Shaping a minibinder against a Legionellales cyclic nucleotide-binding domain

The starting design is a 91-residue minibinder set against a cyclic nucleotide-binding domain-containing protein from Legionellales, where it spans a group of strands and the neighbouring helices. Every structure and binding outcome here comes from computation rather than experiment.

Target sequence: MIINHLNPIEIMPIIDSIMLFTSLDEHEKDLIASRCHFLDLPADTKVIEQGEIADTFHAIVYGRVIISIKSQSQGWVRAGMMSAGNVFGEIAIIKNIPRIARVTTYTSCRFLTINSHDFLEIYHYFSAKARDNIQLIIAKRLEQSKYYTNL

Starting design: KSFFSYYSPEELRALARFLRENFGDEVDVSEDSSPEELARAVRELVRSGHADELAEFFDKSAVFSNYFFPLGILDDEEDQEAVFDYFRRNQ

The two are predicted to dock like this:
């Protein structure tokens, strides 16, 4: 596990590349920049585990991750893959529920990370429109996860 | 219920259009195709050697880029591994 430190000038382009943040204004992005950290992980590394208490939000700066869900009858099912610009871990934090999926790195990855307390605080500073957009993404991901759970 | 049943009509039409335009000689799909028909077409195309093109579509489509790649509709681990191999090669 390698933690990289970037200067503020390098952080904003990365924040601008994160799709969940595209509806945020500059002040909201500054809040993220002030609270985020960076994490480099090699391939085949578990990042979060299904059923655990959420402690961290992740955005993918580069690399790819696999999303896996424990089904009722088929064991672990690989539900999908995410790449740079996508996020994970937000559902458990915002909805105050356990992690709904396992996430592992498929390639080497860099993540922008925010601890759950800071992320939730920042989330409550977002505009109503930004929060509505995030809630729509969460709702869709939750419905998709039920498909795999019920396998 | 097919996994694609959880996609919006706009997303399904984009997938259908992509499949028809690029693979219309191999699969018979339209913008009126059911989620189940689209899932079958995707499985058939991956099995017949088109995993890279499908993975690229899902990875880079503005309509799908915020969502999980629908790996669970592939019912064979070899087919899933073909898609994973694309993503390992293409960071």
């Amino acid at each position: 596990m390698i933690i990289n430190h970037l200067n503020p000038i390098e952080i904003m382009p990365i924040i601008d590349s994160i799709m969940l943040f595209t509806s945020l204004d500059e002040h909201e992005k500054d809040l993220i920049a002030s609270r985020c950290h960076f994490l480099d992980l090699p391939a085949d590394t578990k990042v979060i585990e299904q059923g655990e208490i959420a402690d961290t939000f992740h955005a993918i700066v580069y690399g790819r991750v696999i999303i896996s869900i424990k089904s009722q009858s088929q064991g672990w099912v690989r539900a999908g893959m995410m790449s740079a610009g996508n996020v994970f871990g937000e559902i458990a934090i915002i909805k105050n529920i356990p992690r709904i999926a396992r996430v592992t790195t498929y390639t080497s990855c860099r993540f922008l990370t925010i601890n759950s307390h800071d992320f939730l605080e920042i989330y409550h500073y977002f505009s109503a429109k930004a929060r509505d957009n995030i809630q729509l993404i969460i709702a869709k991901r939750l419905e998709q996860s039920k498909y795999y759970t019920n396998l | 219920k097919s996994f694609f049943s959880y996609y919006s009509p706009e997303e399904l039409r984009a997938l259908a259009r992509f499949l028809r335009e690029n693979f219309g000689d191999e699969v018979d799909v339209s913008e009126d195709s059911s989620p189940e028909e689209l899932a079958r077409a995707v499985r058939e195309l991956v099995r017949s050697g088109h995993a890279d093109e499908l993975a690229e579509f899902f990875d880079k489509s503005a309509v799908f880029s915020n969502y999980f790649f629908p790996l669970g509709i592939l019912d064979d681990e070899e087919d899933q591994e073909a898609v994973f191999d694309y993503f390992r090669r293409n960071q």

The binder's Phe3, Tyr6 and Glu11 meet a helical stretch of the target running from Lys140 to Tyr148. A binder loop carrying Phe68 and Leu71 lies along the target strand from Arg78 to Met82, and the binder's fifth helix faces target Arg64, Ile66, Arg78, Met81 and Tyr106. Each variant makes one change to the binder and is compared with the incumbent, the best design so far.

The first change is Phe84Leu, in the fifth helix, where phenylalanine packs against target Ile66, Arg78, Met81 and Tyr106. It is expected to enhance affinity greatly, and the variant becomes the incumbent. Leucine keeps these partners except Arg78, while binder Gly72 gains backbone hydrogen bonds to target Arg78 and Ala79. The smaller hydrophobic side chain may let the nearby loop settle against the strand, although binder Asp59 and Ser65 lose contacts.

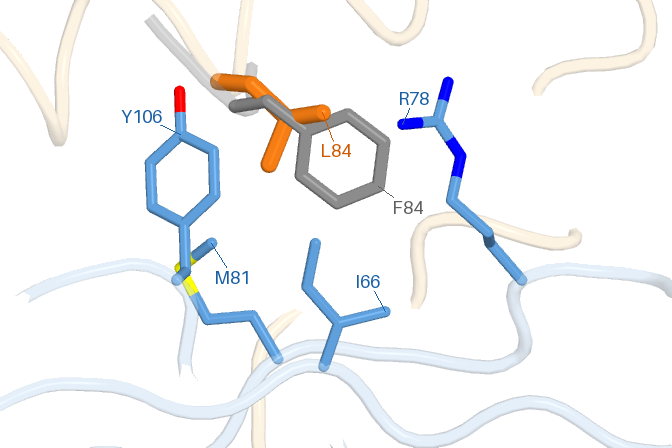
Phe84Leu, with the old side chain in gray, the new one in orange and target Ile66, Arg78, Met81 and Tyr106 in blue. The close-ups each come from a single predicted structure, whose polar contacts are dashed; the text counts only contacts that most of the models share.

Ser2Pro alters a loop residue that only grazes target Tyr147. The variant is predicted to destabilize the complex and is dropped. Proline makes the same faint contact, but neighbouring binder Phe3 loses its packing on target Gln144, perhaps because the stiffer backbone shifts it.

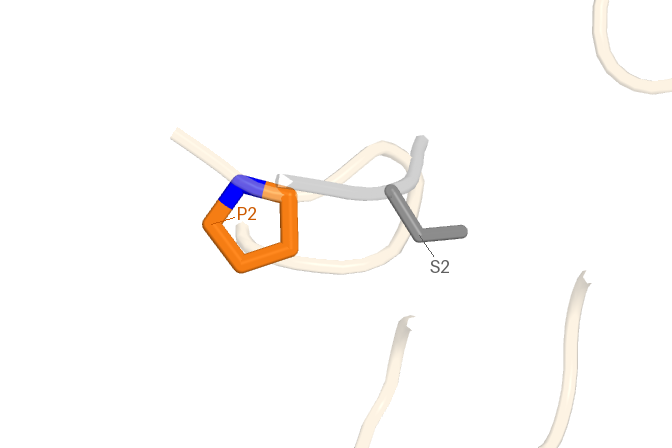
Ser2Pro, with no target residue near enough to draw.

Leu84Glu puts a charge where leucine rests on target Ile66, Met81 and Tyr106. A large reduction in affinity is expected, so leucine stays. Glutamate forms a salt bridge with target Arg78, but the Ile66 contact disappears, as does binder Glu81's own bridge to that arginine. The likely cost is placing a carboxylate, which prefers water, on a hydrophobic patch.

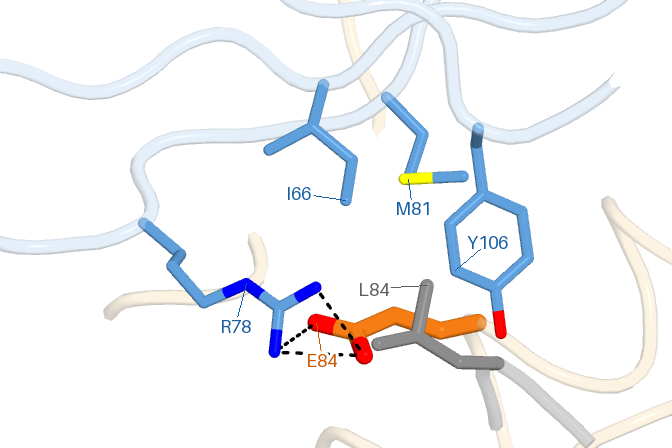
Leu84Glu beside target Ile66, Arg78, Met81 and Tyr106.

One position along, Asp85Gln replaces an aspartate that scarcely reaches target Tyr106. Expected affinity is about the same, and the incumbent stands. Glutamine is equally peripheral, suggesting that the charge matters little here.

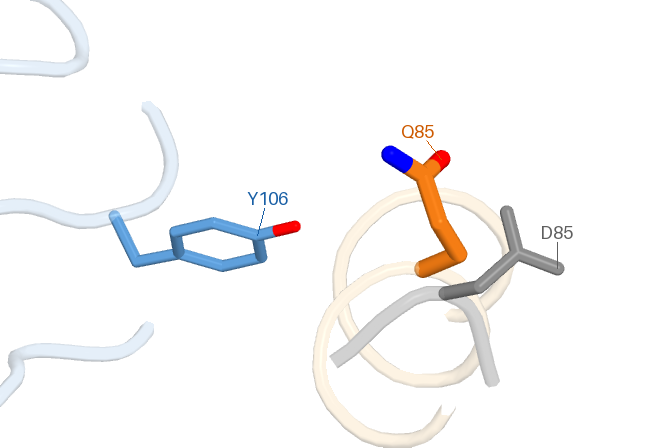
Asp85Gln near target Tyr106.

Gln80Glu, also in the fifth helix, changes a side chain that hydrogen-bonds to target Arg78. This is expected to reduce affinity and is not kept. The hydrogen bond becomes a salt bridge, and binder Phe3 slips off target Gln144. With binder Glu81 already paired to Arg78, another acid may add little while giving up glutamine's ability to donate hydrogen bonds.

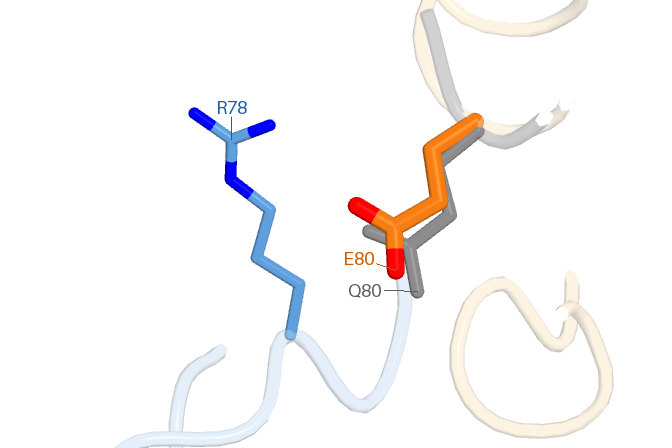
Gln80Glu with target Arg78.

In the loop along the strand, Pro70Gln replaces a proline that lightly brushes target Ala79 and Gly80. The prediction is a destabilized complex, so proline remains. Glutamine touches just as lightly. Binder Arg88 gains a salt bridge to target Asp44 but loses a hydrogen bond to Tyr106, and binder Gly72 loses its backbone bond to Arg78. A flexible polar residue may support this loop less well.

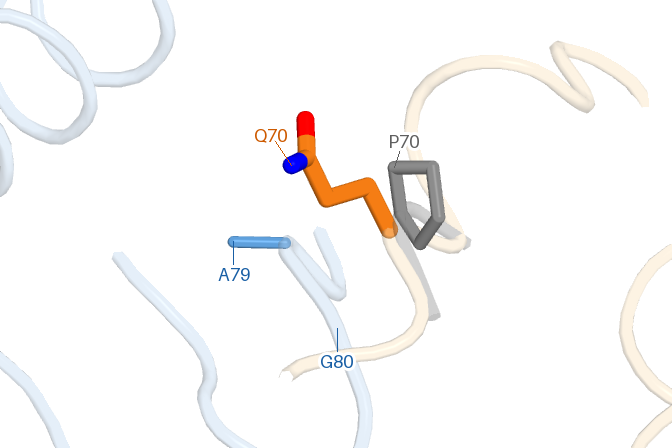
Pro70Gln near target Ala79 and Gly80.

Glu81Ala removes the glutamate that forms a salt bridge with target Arg78. The complex is predicted to be about as stable as before, and the change is not adopted. Alanine has no lasting target contact. Elsewhere, binder Asn66 and Tyr67 gain contacts while Phe68 loses some, so the bridge appears either dispensable or compensated.

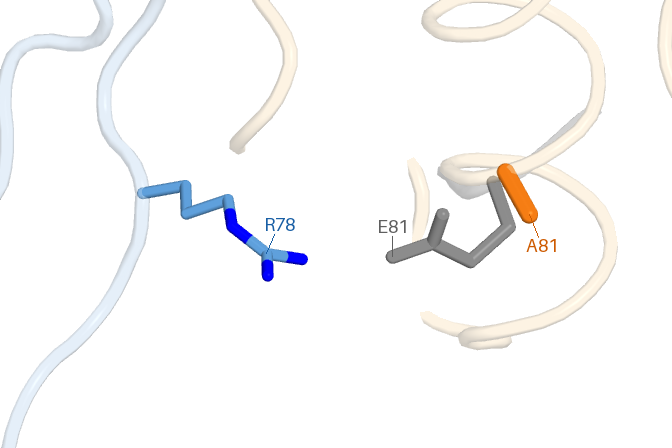
Glu81Ala with target Arg78.

At the binder's C-terminus, Gln91Tyr replaces a glutamine packed against target Thr107. Affinity is expected to fall, and glutamine is retained. Tyrosine only skims target Arg64 and Thr107, so the ring apparently finds no snug place to sit.

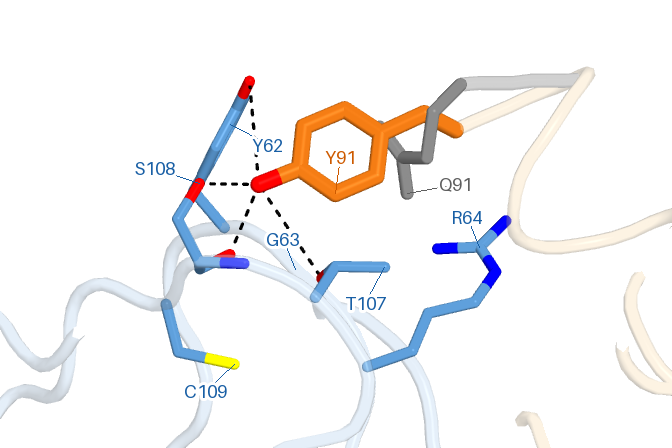
Gln91Tyr among target residues including Tyr62, Arg64, Thr107 and Ser108.

Phe87Tyr adds a hydroxyl to a ring in the fifth helix that lies on target Arg64 and Met81. It is predicted to destabilize the complex and is set aside. Tyrosine keeps that packing and makes a backbone hydrogen bond to Arg64, while binder Phe3 loses target Gln144. The local contacts give no clear cause, though extra bulk or polarity may fit poorly.

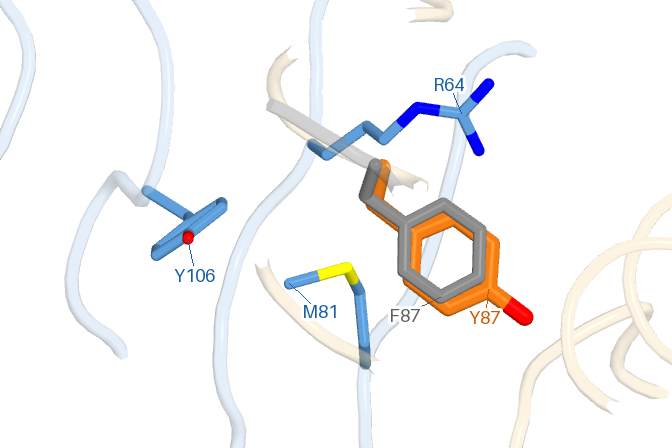
Phe87Tyr against target Arg64, Met81 and Tyr106.

Phe68Pro changes a loop residue that packs on target Gly80 and Met82. Enhanced affinity is expected, and this variant takes over as the incumbent, carrying Leu84 with it. Proline keeps both contacts, and binder Ser65 regains a backbone hydrogen bond to target Asn86. Its compact ring restricts the backbone and may hold the loop in a shape that suits the strand.

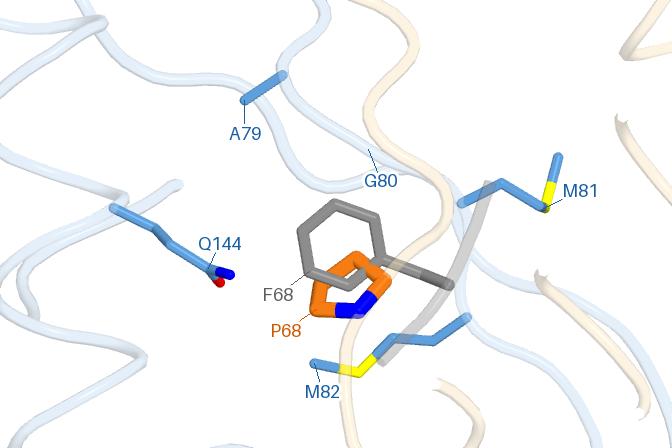
Phe68Pro with target Ala79, Gly80, Met81, Met82 and Gln144.

Asp79Glu lengthens an acidic side chain in the fifth helix that has no persistent contact with the target. The variant is expected to reduce affinity, leaving the incumbent in place. Glutamate makes no steady contact either, so the contacts do not explain the result.

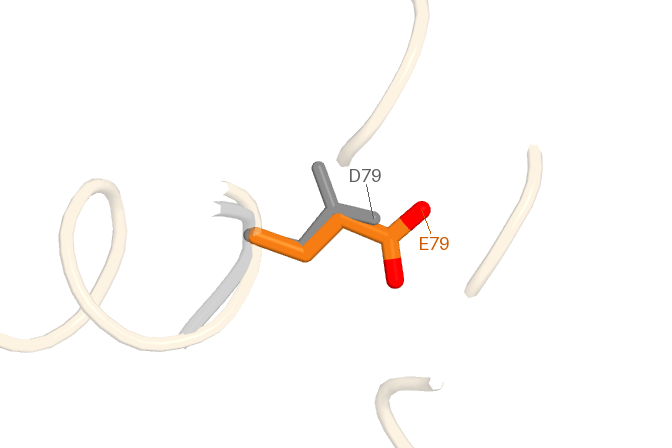
Asp79Glu, with no target residue within drawing range.

Gln80Asn shortens the amide side chain that hydrogen-bonds to target Arg78. Destabilization of the complex is predicted, and glutamine stays. Asparagine loses steady contact with the target, binder Gly72 loses its backbone bond to Ala79, and binder Leu84 comes away from Met81. Taken with the glutamate variant, this suggests that both glutamine's reach and its neutral amide matter.

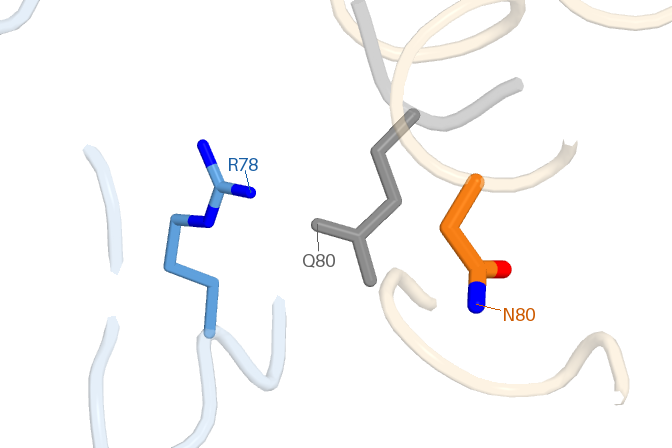
Gln80Asn with target Arg78.

Pro70Trp puts a large aromatic residue where proline now only grazes target Ala79 and Tyr148. This is predicted to stabilize the complex substantially, and it joins Leu84 and Pro68 in a new incumbent. Tryptophan itself makes only faint contact with target Ala79 and Met81. However, binder Tyr6 and Tyr7 gain contacts with target Gln144, and binder Pro68 now packs on Ile67, while binder Phe69, Gly72 and Phe87 lose backbone hydrogen bonds. The benefit is probably indirect, with the bulky ring reseating the loop in a way that glutamine cannot.

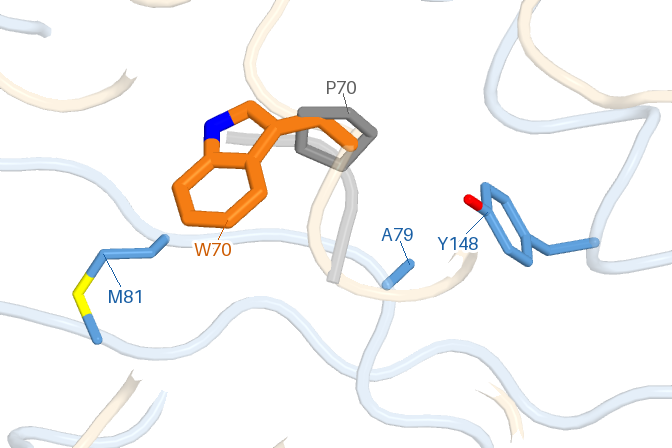
Pro70Trp near target Ala79, Met81 and Tyr148.

Phe87Trp enlarges the ring that now packs on target Arg64, Met81 and Tyr106. Lower affinity is expected, so phenylalanine is kept. Tryptophan makes a backbone hydrogen bond to Arg64 but loses the packing on Tyr106. Both replacements tried here are larger and carry a polar group, so the site seems to prefer a plain phenyl ring.

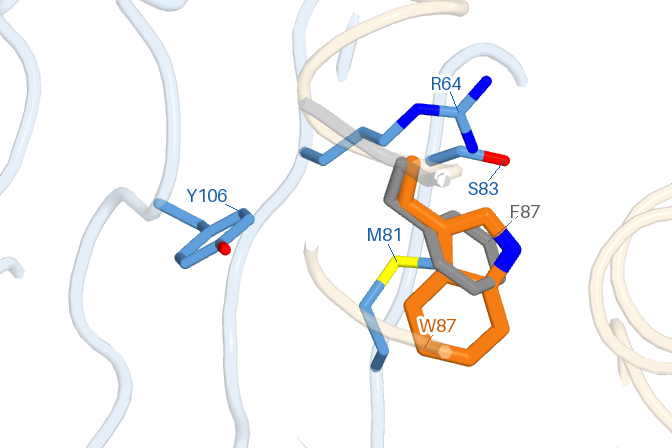
Phe87Trp with target Arg64, Met81, Ser83 and Tyr106.

In the fourth helix, Asn66Leu replaces a residue that makes a backbone hydrogen bond to target Arg141. Predicted stability is essentially unchanged, and the incumbent holds. Leucine keeps the bond and packs on target Ile137, and binder Tyr67 gains contact with Arg141, but binder Ser65 leaves target Met19. The gains and the loss may roughly cancel.

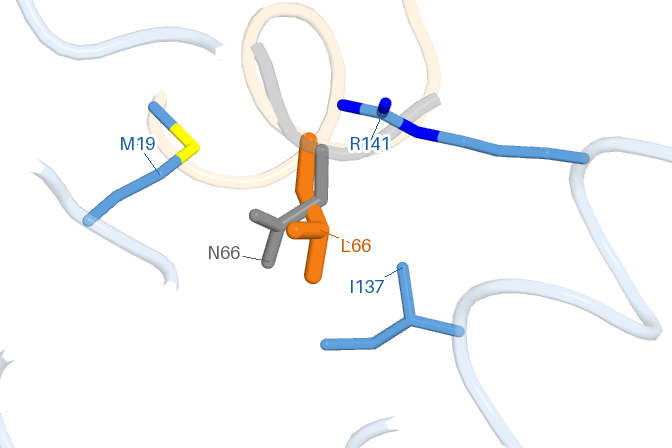
Asn66Leu with target Met19, Ile137 and Arg141.

Pro68Phe restores the original residue where proline now packs on target Ile67, Met82 and Arg141 and forms a backbone hydrogen bond with Met81. It is expected to reduce affinity sharply and is rejected. Of those partners, phenylalanine keeps only Arg141, and binder Tyr6 and Tyr7 lose the contacts they had gained with target Gln144. The penalty is larger than proline's earlier benefit, which suggests that the loop depends more on Pro68 once Trp70 is present.

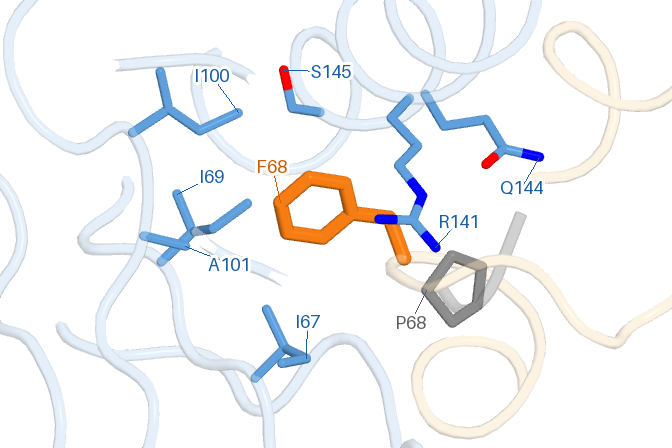
Pro68Phe among target residues including Ile67, Ile69, Arg141 and Gln144.

The best design overall combines Phe84Leu, Phe68Pro and Pro70Trp. It has a confidently modelled interface and is expected to enhance affinity greatly over the start.

Final design: KSFFSYYSPEELRALARFLRENFGDEVDVSEDSSPEELARAVRELVRSGHADELAEFFDKSAVFSNYPFWLGILDDEEDQEAVLDYFRRNQ

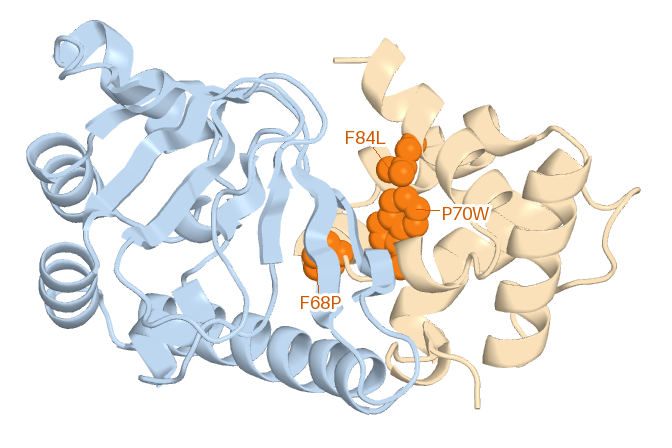
The whole final complex, with the target in pale blue, the binder in pale orange and the side chains that differ from the start as orange spheres.

Against this target, the predictions favor a binder loop fitted closely to the strand from Arg78 to Met82, with compact proline at binder position 68 and bulky tryptophan at 70. In the final model, binder Pro68, Leu71 and Gly72 bond to that strand backbone to backbone. Binder Phe3, Tyr6, Tyr7 and Phe69, none of them varied, lay aromatic rings on the target helix around Gln144.

On the binder's fifth helix, the predictions favor a moderately sized hydrophobic leucine at 84 against target Ile66 and Tyr106, phenylalanine at 87 against Arg64 and Met81, and neutral glutamine at 80 reaching Arg78. Binder positions 66, 81 and 85 tolerate the changes tried, while Ser2, Asp79 and Gln91 fare better than their replacements. The choices to avoid are phenylalanine at 68, glutamine at 70, a shorter amide at 80, larger rings at 87, and acids at 80 or 84, where new salt bridges to target Arg78 come with lower predicted affinity.